Designing a nanobody against a Bacteroidaceae HEAT repeat protein

The surface this nanobody covers is built mostly from helices, with an acidic stretch at one end, exposed aromatic and aliphatic side chains across the middle, and arginines at the other end. It belongs to a HEAT repeat domain-containing protein from Bacteroidaceae, and the sequence shown may be a single domain. All structures and binding outcomes here come from a predictive model, not from measurement.

Target sequence: MISTIEEYIRLCDSDCRSDNRRTIVEELSHDVVSTILNHYPERLVWLAHNKRLPLEVLEILSNNETEDIRFTVAMTRRCNRKIFENLLLDKSESIRLILVRNKKL

Starting nanobody: QVQLVESGGGLVQAGGSLRLSCAASGFTVRRYTMYWYRQAPGKEREWVAAISPFGLGTEYADSVKGRFTISRDNAKNTVYLQMNSLKPEDTAVYYCYVSLTRKYWGQGTQVTVSA

Here is the predicted structure of the unmutated complex.
Amino acid sequence: MISTIEEYIRLCDSDCRSDNRRTIVEELSHDVVSTILNHYPERLVWLAHNKRLPLEVLEILSNNETEDIRFTVAMTRRCNRKIFENLLLDKSESIRLILVRNKKL
Amino acid sequence: QVQLVESGGGLVQAGGSLRLSCAASGFTVRRYTMYWYRQAPGKEREWVAAISPFGLGTEYADSVKGRFTISRDNAKNTVYLQMNSLKPEDTAVYYCYVSLTRKYWGQGTQVTVSA
Repeated sequence: MISTIEEYIRLCDSDCRSDNRRTIVEELSHDVVSTILNHYPERLVWLAHNKRLPLEVLEILSNNETEDIRFTVAMTRRCNRKIFENLLLDKSESIRLILVRNKKL
Repeated sequence: QVQLVESGGGLVQAGGSLRLSCAASGFTVRRYTMYWYRQAPGKEREWVAAISPFGLGTEYADSVKGRFTISRDNAKNTVYLQMNSLKPEDTAVYYCYVSLTRKYWGQGTQVTVSA
């Protein structure tokens, strides 16, 4: 588990591939996720790649004003009904296309 | 300083192939989703392809799927677009794009597909 914001940032910004991979495959504490959501908008695309990220966090990100963040949520192919509903109505044709291709909806 | 430089465009006949390159500096392409967009004269810029970090894979616009392949070489910090079975409607300026602290666009490379 990654439990501090300082550790999360260090691992993300590391040149070591295994450090970067930890941010994708390990669970993040609630405090880390909350801090990124509230204070680090530039890291939201990377946050969305975490395979352990709770679906309610992906749901929040699916409503983000930034197309690139919503595009990333669609690319994860992880969704619940709310994520599906949000992305199906997305302004971006590319996001709607990716959603329609996702067979796990 | 972040920079994206596209190359490999040119004139090609329909049915032909081109490979575009996007050389990146000031950031590591491995860490970010990299995109190709294109813009034909008088039209809006449209998304073509994306490649995500860490195995989320690739996606393509319907108009190019099966003909175009996005890839990257992390050692060269470069993203590619292999374009096969080119059609006149593929004629456009092709742009490499990344979103970091802000949005960065390359200057574009012209692809012209003649009948």

Numbering runs sequentially along each chain, not by an antibody scheme. Each round changes the incumbent, the best design so far, and is judged against it.

Round 1 changes alanine 50 to tryptophan, and predicted binding is far weaker. Ala50, in the binder's CDR2 loop, lies against the target's Phe71, and the variant has no reliable placement on the target. A spot that suits a methyl group probably cannot hold an indole ring.

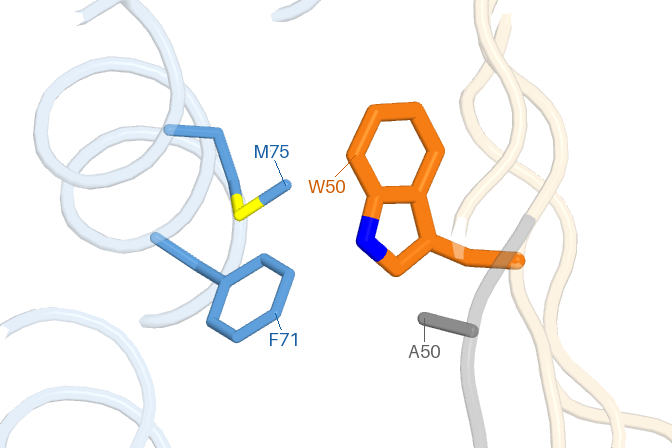
Alanine 50 to tryptophan near the target's Phe71 and Met75, with the old side chain gray, the new one orange and target residues blue. In every panel, a dashed line is a polar contact in that particular model; the text follows the consensus of the predictions, so the two can differ.

Round 2 changes alanine 50 to serine and serine 99 to alanine. The pair scores far below the incumbent and yields no dependable complex. It puts a hydroxyl beside the target's Phe71 and removes the CDR3 hydroxyl that hydrogen-bonds to the target's Asp68. Either could be costly.

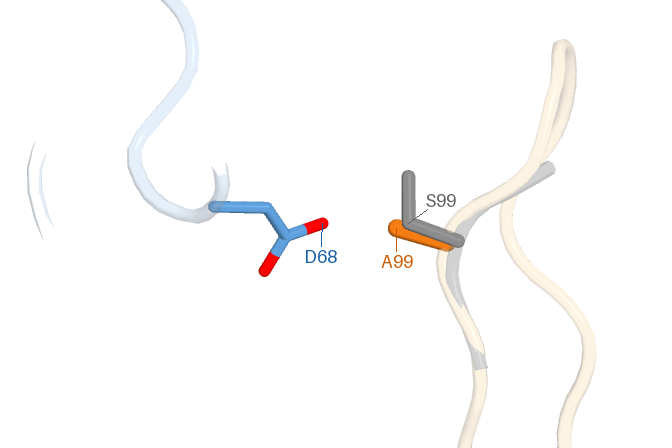
Serine 99 to alanine near the target's Asp68, overlaid on the earlier pose.

In round 3, arginine 30 to tyrosine with phenylalanine 54 to glutamine underperforms badly in silico. Arg30 in CDR1 hydrogen-bonds to the target's Asn20, while Phe54 in CDR2 rests on the target's Ile24 and Trp46. With both replaced, the model cannot place the binder confidently, and the blame cannot be divided.

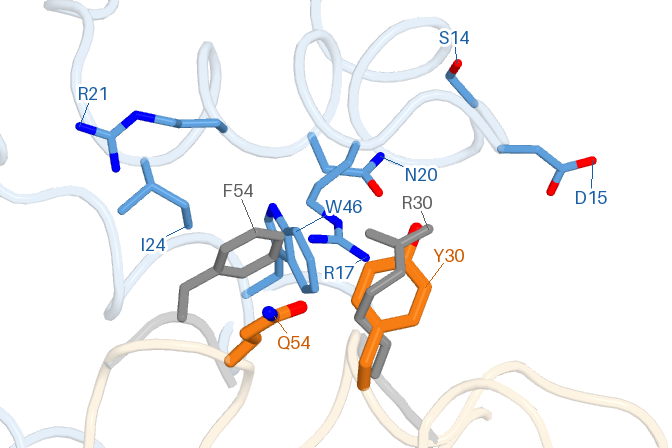
Both changes overlaid on the earlier pose, near the target's Asn20, Ile24 and Trp46.

Round 4 combines phenylalanine 54 to tyrosine with tyrosine 97 to histidine, and predicted binding is much weaker. No firm binding mode emerges. The first change adds a hydroxyl near a hydrophobic patch, and the second shortens a CDR3 side chain that hydrogen-bonds to the target's Asp68.

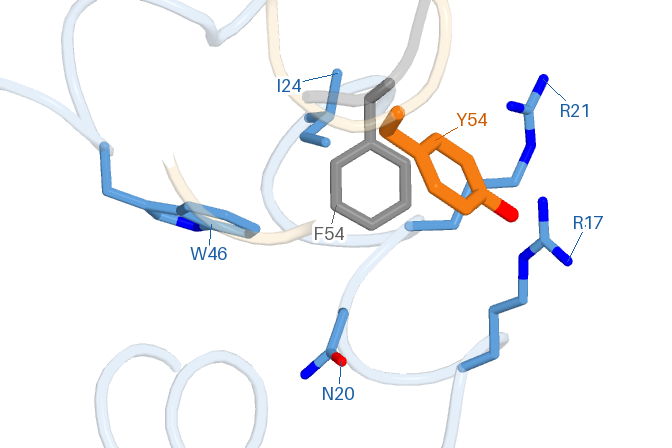
Phenylalanine 54 to tyrosine near the target's Ile24 and Trp46.

Alanine 50 to methionine, in round 5, scores far below the incumbent. Methionine is flexible and hydrophobic, yet it too leaves the binder's position uncertain, which suggests little spare room beside the target's Phe71.

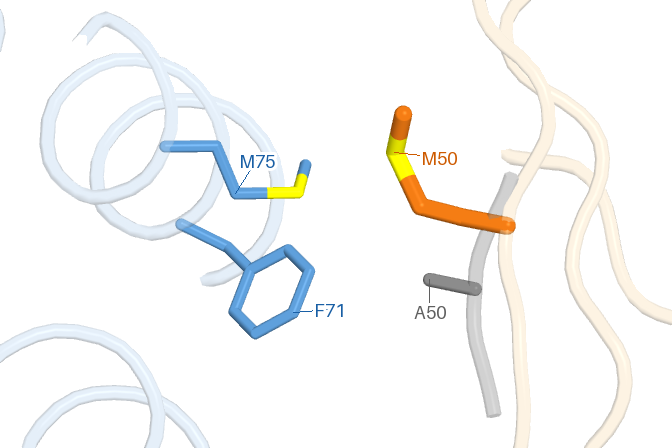
Alanine 50 to methionine near the target's Phe71 and Met75.

Round 6 changes lysine 103 to arginine, and the variant underperforms heavily in silico. This CDR3 lysine has no consistent contact with the target and arginine keeps its charge, so contacts do not explain why the modelled complex becomes unreliable. The starting arrangement may simply be fragile.

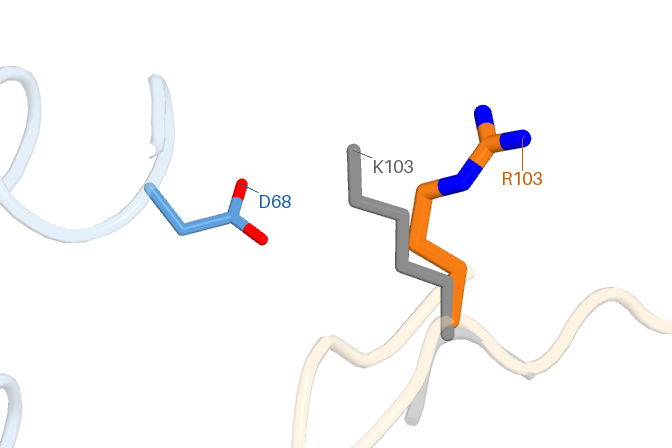
Lysine 103 to arginine near the target's Asp68, overlaid on the earlier pose.

With serine 99 to glutamate in round 7, predicted binding is stronger. Serine hydrogen-bonds to the target's Asp68, whereas the longer glutamate lies against both Thr66 and Asp68 and hydrogen-bonds to the Asp68 backbone. That fit apparently outweighs having like charges close together, as well as the binder's Tyr97 losing its hold on Asp68. This design becomes the incumbent.

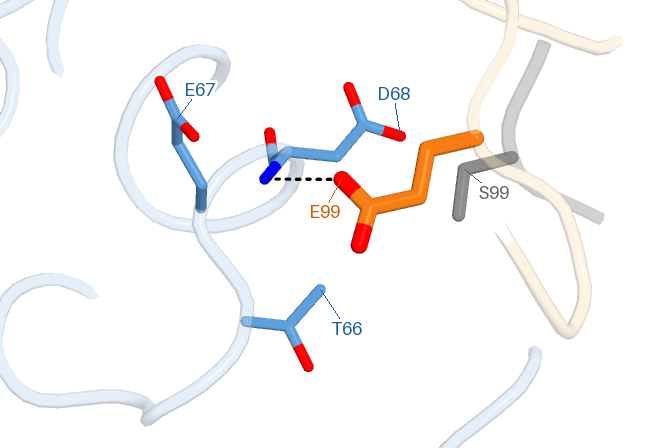
Serine 99 to glutamate near the target's Thr66, Glu67 and Asp68.

Round 8 changes glutamate 99 to histidine and scores far below the new incumbent. Histidine still touches the target's Thr66 but loses Asp68 entirely. Relieving the charge repulsion does not seem to repay the lost backbone bond and packing.

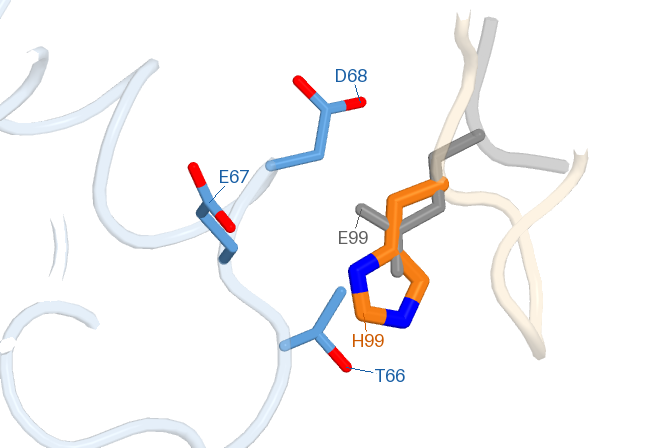
Glutamate 99 to histidine near the target's Thr66, Glu67 and Asp68.

Round 9 pairs threonine 33 to serine with glutamate 59 to tyrosine, and predicted binding is far weaker, with no trustworthy pose. Thr33 in CDR1 only grazes the target. Glu59 in CDR2 lies against the target's Met75 and Ile98 and forms salt bridges with Arg77 and Arg101. Losing its charge is the likelier cause, though it is not tested alone.

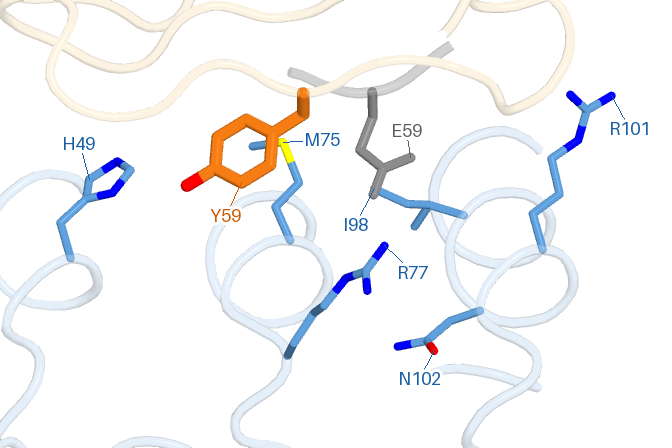
Glutamate 59 to tyrosine near the target's Met75, Arg77, Ile98 and Arg101.

In round 10, arginine 31 to serine and glutamate 99 to serine together underperform severely in silico. Arg31 in CDR1 hydrogen-bonds to the target's backbone from Cys12 to Ser14 and pairs with Asp15. Serine lacks that reach and charge, and with Glu99 also gone, the binder finds no settled position.

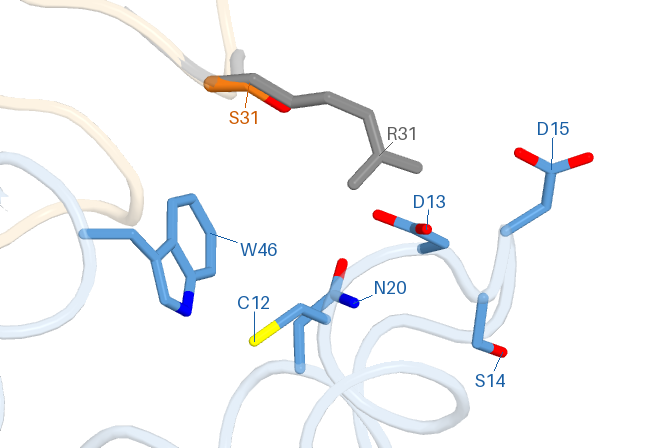
Arginine 31 to serine near the target's Cys12 to Asp15, overlaid on the earlier pose.

Alanine 50 to leucine with glutamate 99 to asparagine, in round 11, scores far below the incumbent and gives no credible pose. Leucine may crowd the target's Phe71, while asparagine may be too short to copy glutamate's bond to the target's Asp68 backbone.

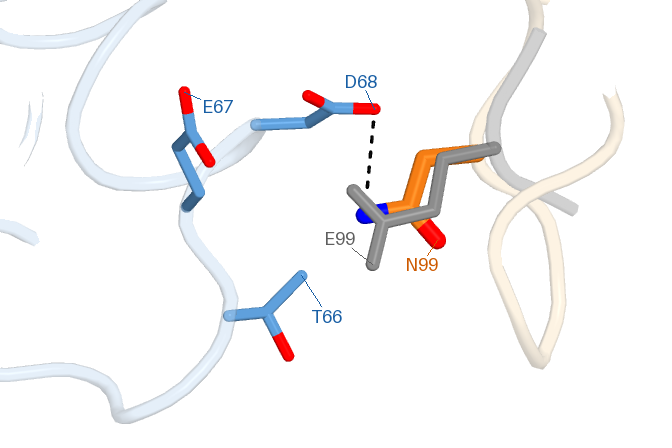
Glutamate 99 to asparagine near the target's Thr66, Glu67 and Asp68.

Round 12 changes arginine 31 to aspartate and glycine 57 to aspartate. Predicted binding is much weaker, and the placement is again uncertain. Asp31 would bring negative charge to the target's acidic Asp13 and Asp15, while Asp57 adds a charged group where CDR2 brushes the target's Met75. Both are plausible liabilities.

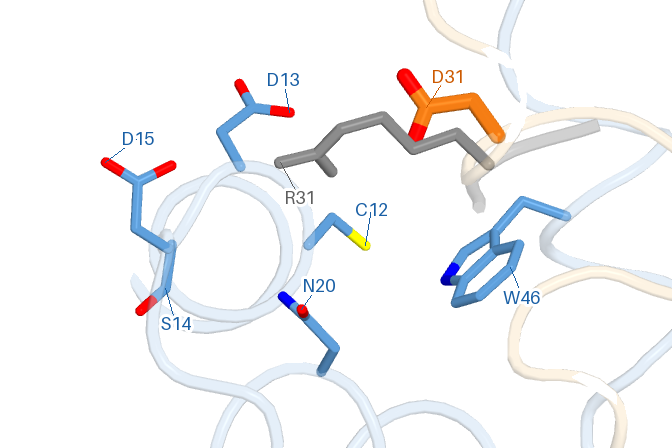
Arginine 31 to aspartate near the target's Asp13, Ser14 and Asp15.

Round 13 changes serine 52 to alanine and glycine 55 to glutamine, and the pair outperforms the incumbent in silico. Ser52 only skims the target's His49 and Met75, whereas Ala52 settles against Met75, a natural partner for a methyl group. Gln55 lightly touches the target's Arg17, where glycine has no steady contact. The binder's Leu56 also takes over from Phe54 against the target's Ile24. Neither CDR2 change can be credited alone, and both are carried forward with Glu99.

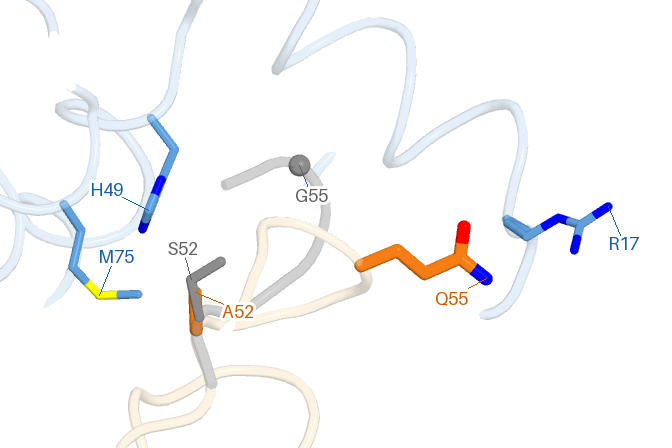
Serine 52 to alanine and glycine 55 to glutamine near the target's Arg17, His49 and Met75.

Arginine 30 to glutamine, in round 14, scores far below this incumbent. The residue trades its hydrogen bond to the target's Asn20 for one to Arg17. The binder's Arg31 picks up Asn20 but lets go of the target's Asp13, so Arg30 may help keep its neighbor in place.

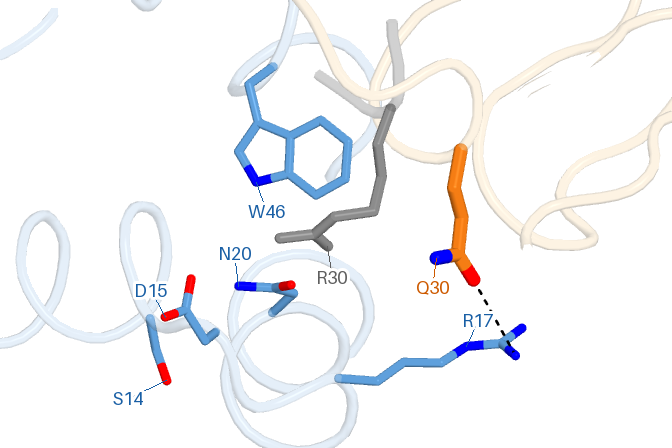
Arginine 30 to glutamine near the target's Asp15, Arg17 and Asn20.

Round 15 changes glutamate 99 to leucine, and predicted binding is far weaker. Leucine touches the target's Asp68 but cannot bond to its backbone, and it loses Thr66. The binder's Tyr97 replaces Tyr35 at Asp68, and Ala52 leaves the target's Met75. Hydrophobic bulk appears a poor substitute here.

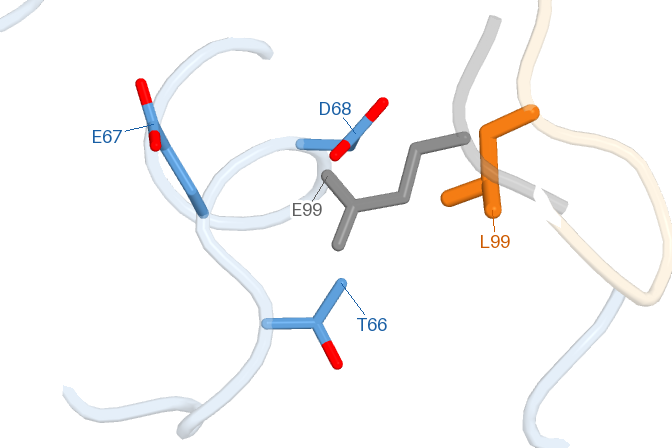
Glutamate 99 to leucine near the target's Thr66, Glu67 and Asp68.

In round 16, leucine 56 to tyrosine with glutamate 99 to serine underperforms by a wide margin in silico. Tyr56 gives up the target's Ile24, reaches Lys51 and hydrogen-bonds to the His49 backbone. Ser99 hydrogen-bonds to the target's Asp68 but loses Thr66. New hydrogen bonds need not make up for the contacts they replace.

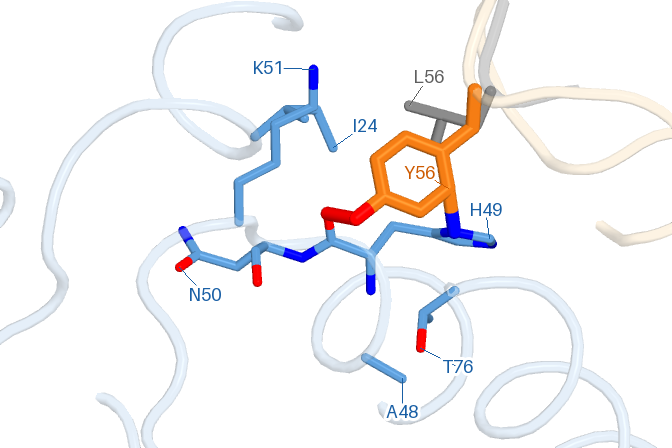
Leucine 56 to tyrosine near the target's Ile24, His49 and Lys51.

Round 17 changes threonine 58 to glutamate and scores below the incumbent. Both side chains merely graze the target's Met75 from CDR2, so the contacts leave the decline unexplained.

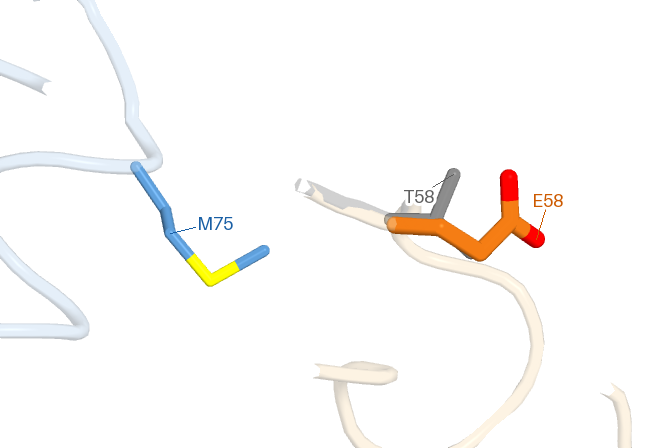
Threonine 58 to glutamate near the target's Met75.

With glutamate 99 to serine alone in round 18, predicted binding is far weaker. Serine still touches the target's Asp68 but loses Thr66 and the backbone bond, and the binder's Tyr35 also parts from Asp68. Since this change is so costly by itself, rounds 10 and 16 say little about its partners.

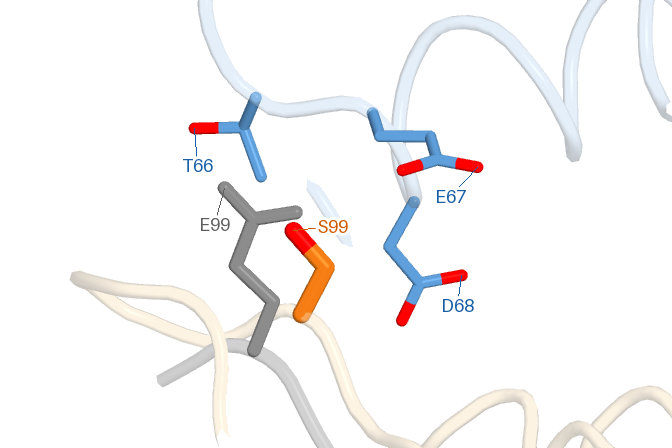
Glutamate 99 to serine near the target's Thr66, Glu67 and Asp68.

Round 19 changes glutamine 55 to tryptophan and scores about level with the incumbent, which stays. Where glutamine just brushes the target's Arg17, tryptophan spreads over Arg17, Asn20, Arg21, Ile24 and Trp46. However, the binder's Arg30 and Phe54 lose the target's Asn20, and Pro53 loses the target's His49, so gains and losses may cancel.

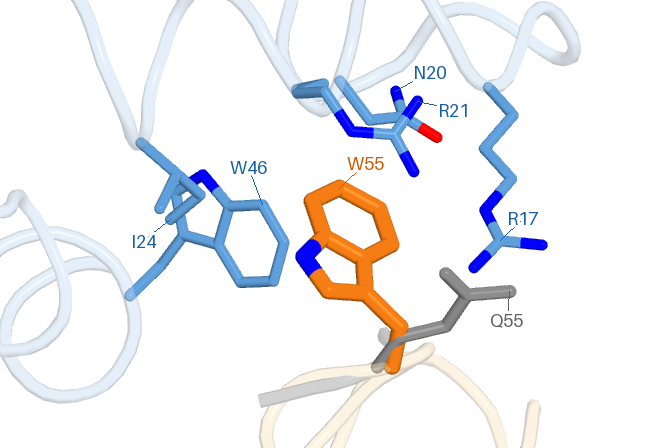
Glutamine 55 to tryptophan near the target's Arg17, Asn20, Arg21, Ile24 and Trp46.

The best design is the one from round 13, carrying Ala52, Gln55 and Glu99. It outperforms the start in silico, and its predicted interface is moderately confident.

Final nanobody: QVQLVESGGGLVQAGGSLRLSCAASGFTVRRYTMYWYRQAPGKEREWVAAIAPFQLGTEYADSVKGRFTISRDNAKNTVYLQMNSLKPEDTAVYYCYVELTRKYWGQGTQVTVSA

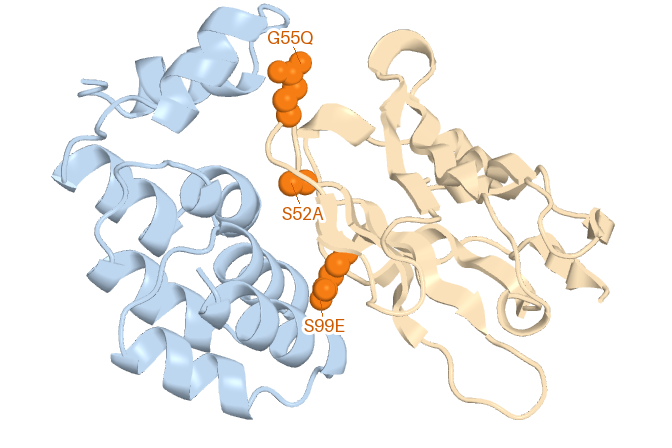
The final complex, with the target pale blue, the binder pale orange and side chains that differ from the start as orange spheres.

Against this target, the predictions favor glutamate at binder position 99, reaching the target's Thr66 and the backbone of Asp68. Serine, histidine and leucine all do much worse there. They also favor keeping Arg30 at the target's Asn20. The binder's Arg31 complements the target's Asp13 and Asp15, and its Glu59 and Asp62 complement the target's Arg101, although none of these is tested alone.

Across the middle, the modelled interface rests on the binder's Tyr35, Trp47 and Ala50 around the target's Phe71, Ala52 on Met75, and Pro53, Phe54 and Leu56 over the helices bearing Arg17, Ile24, Trp46 and His49. Binder position 55 accepts glutamine or tryptophan about equally. The predictions argue against bulk at binder position 50, glutamate at 58, arginine at 103, and probably any acid facing the target's Asp13 and Asp15.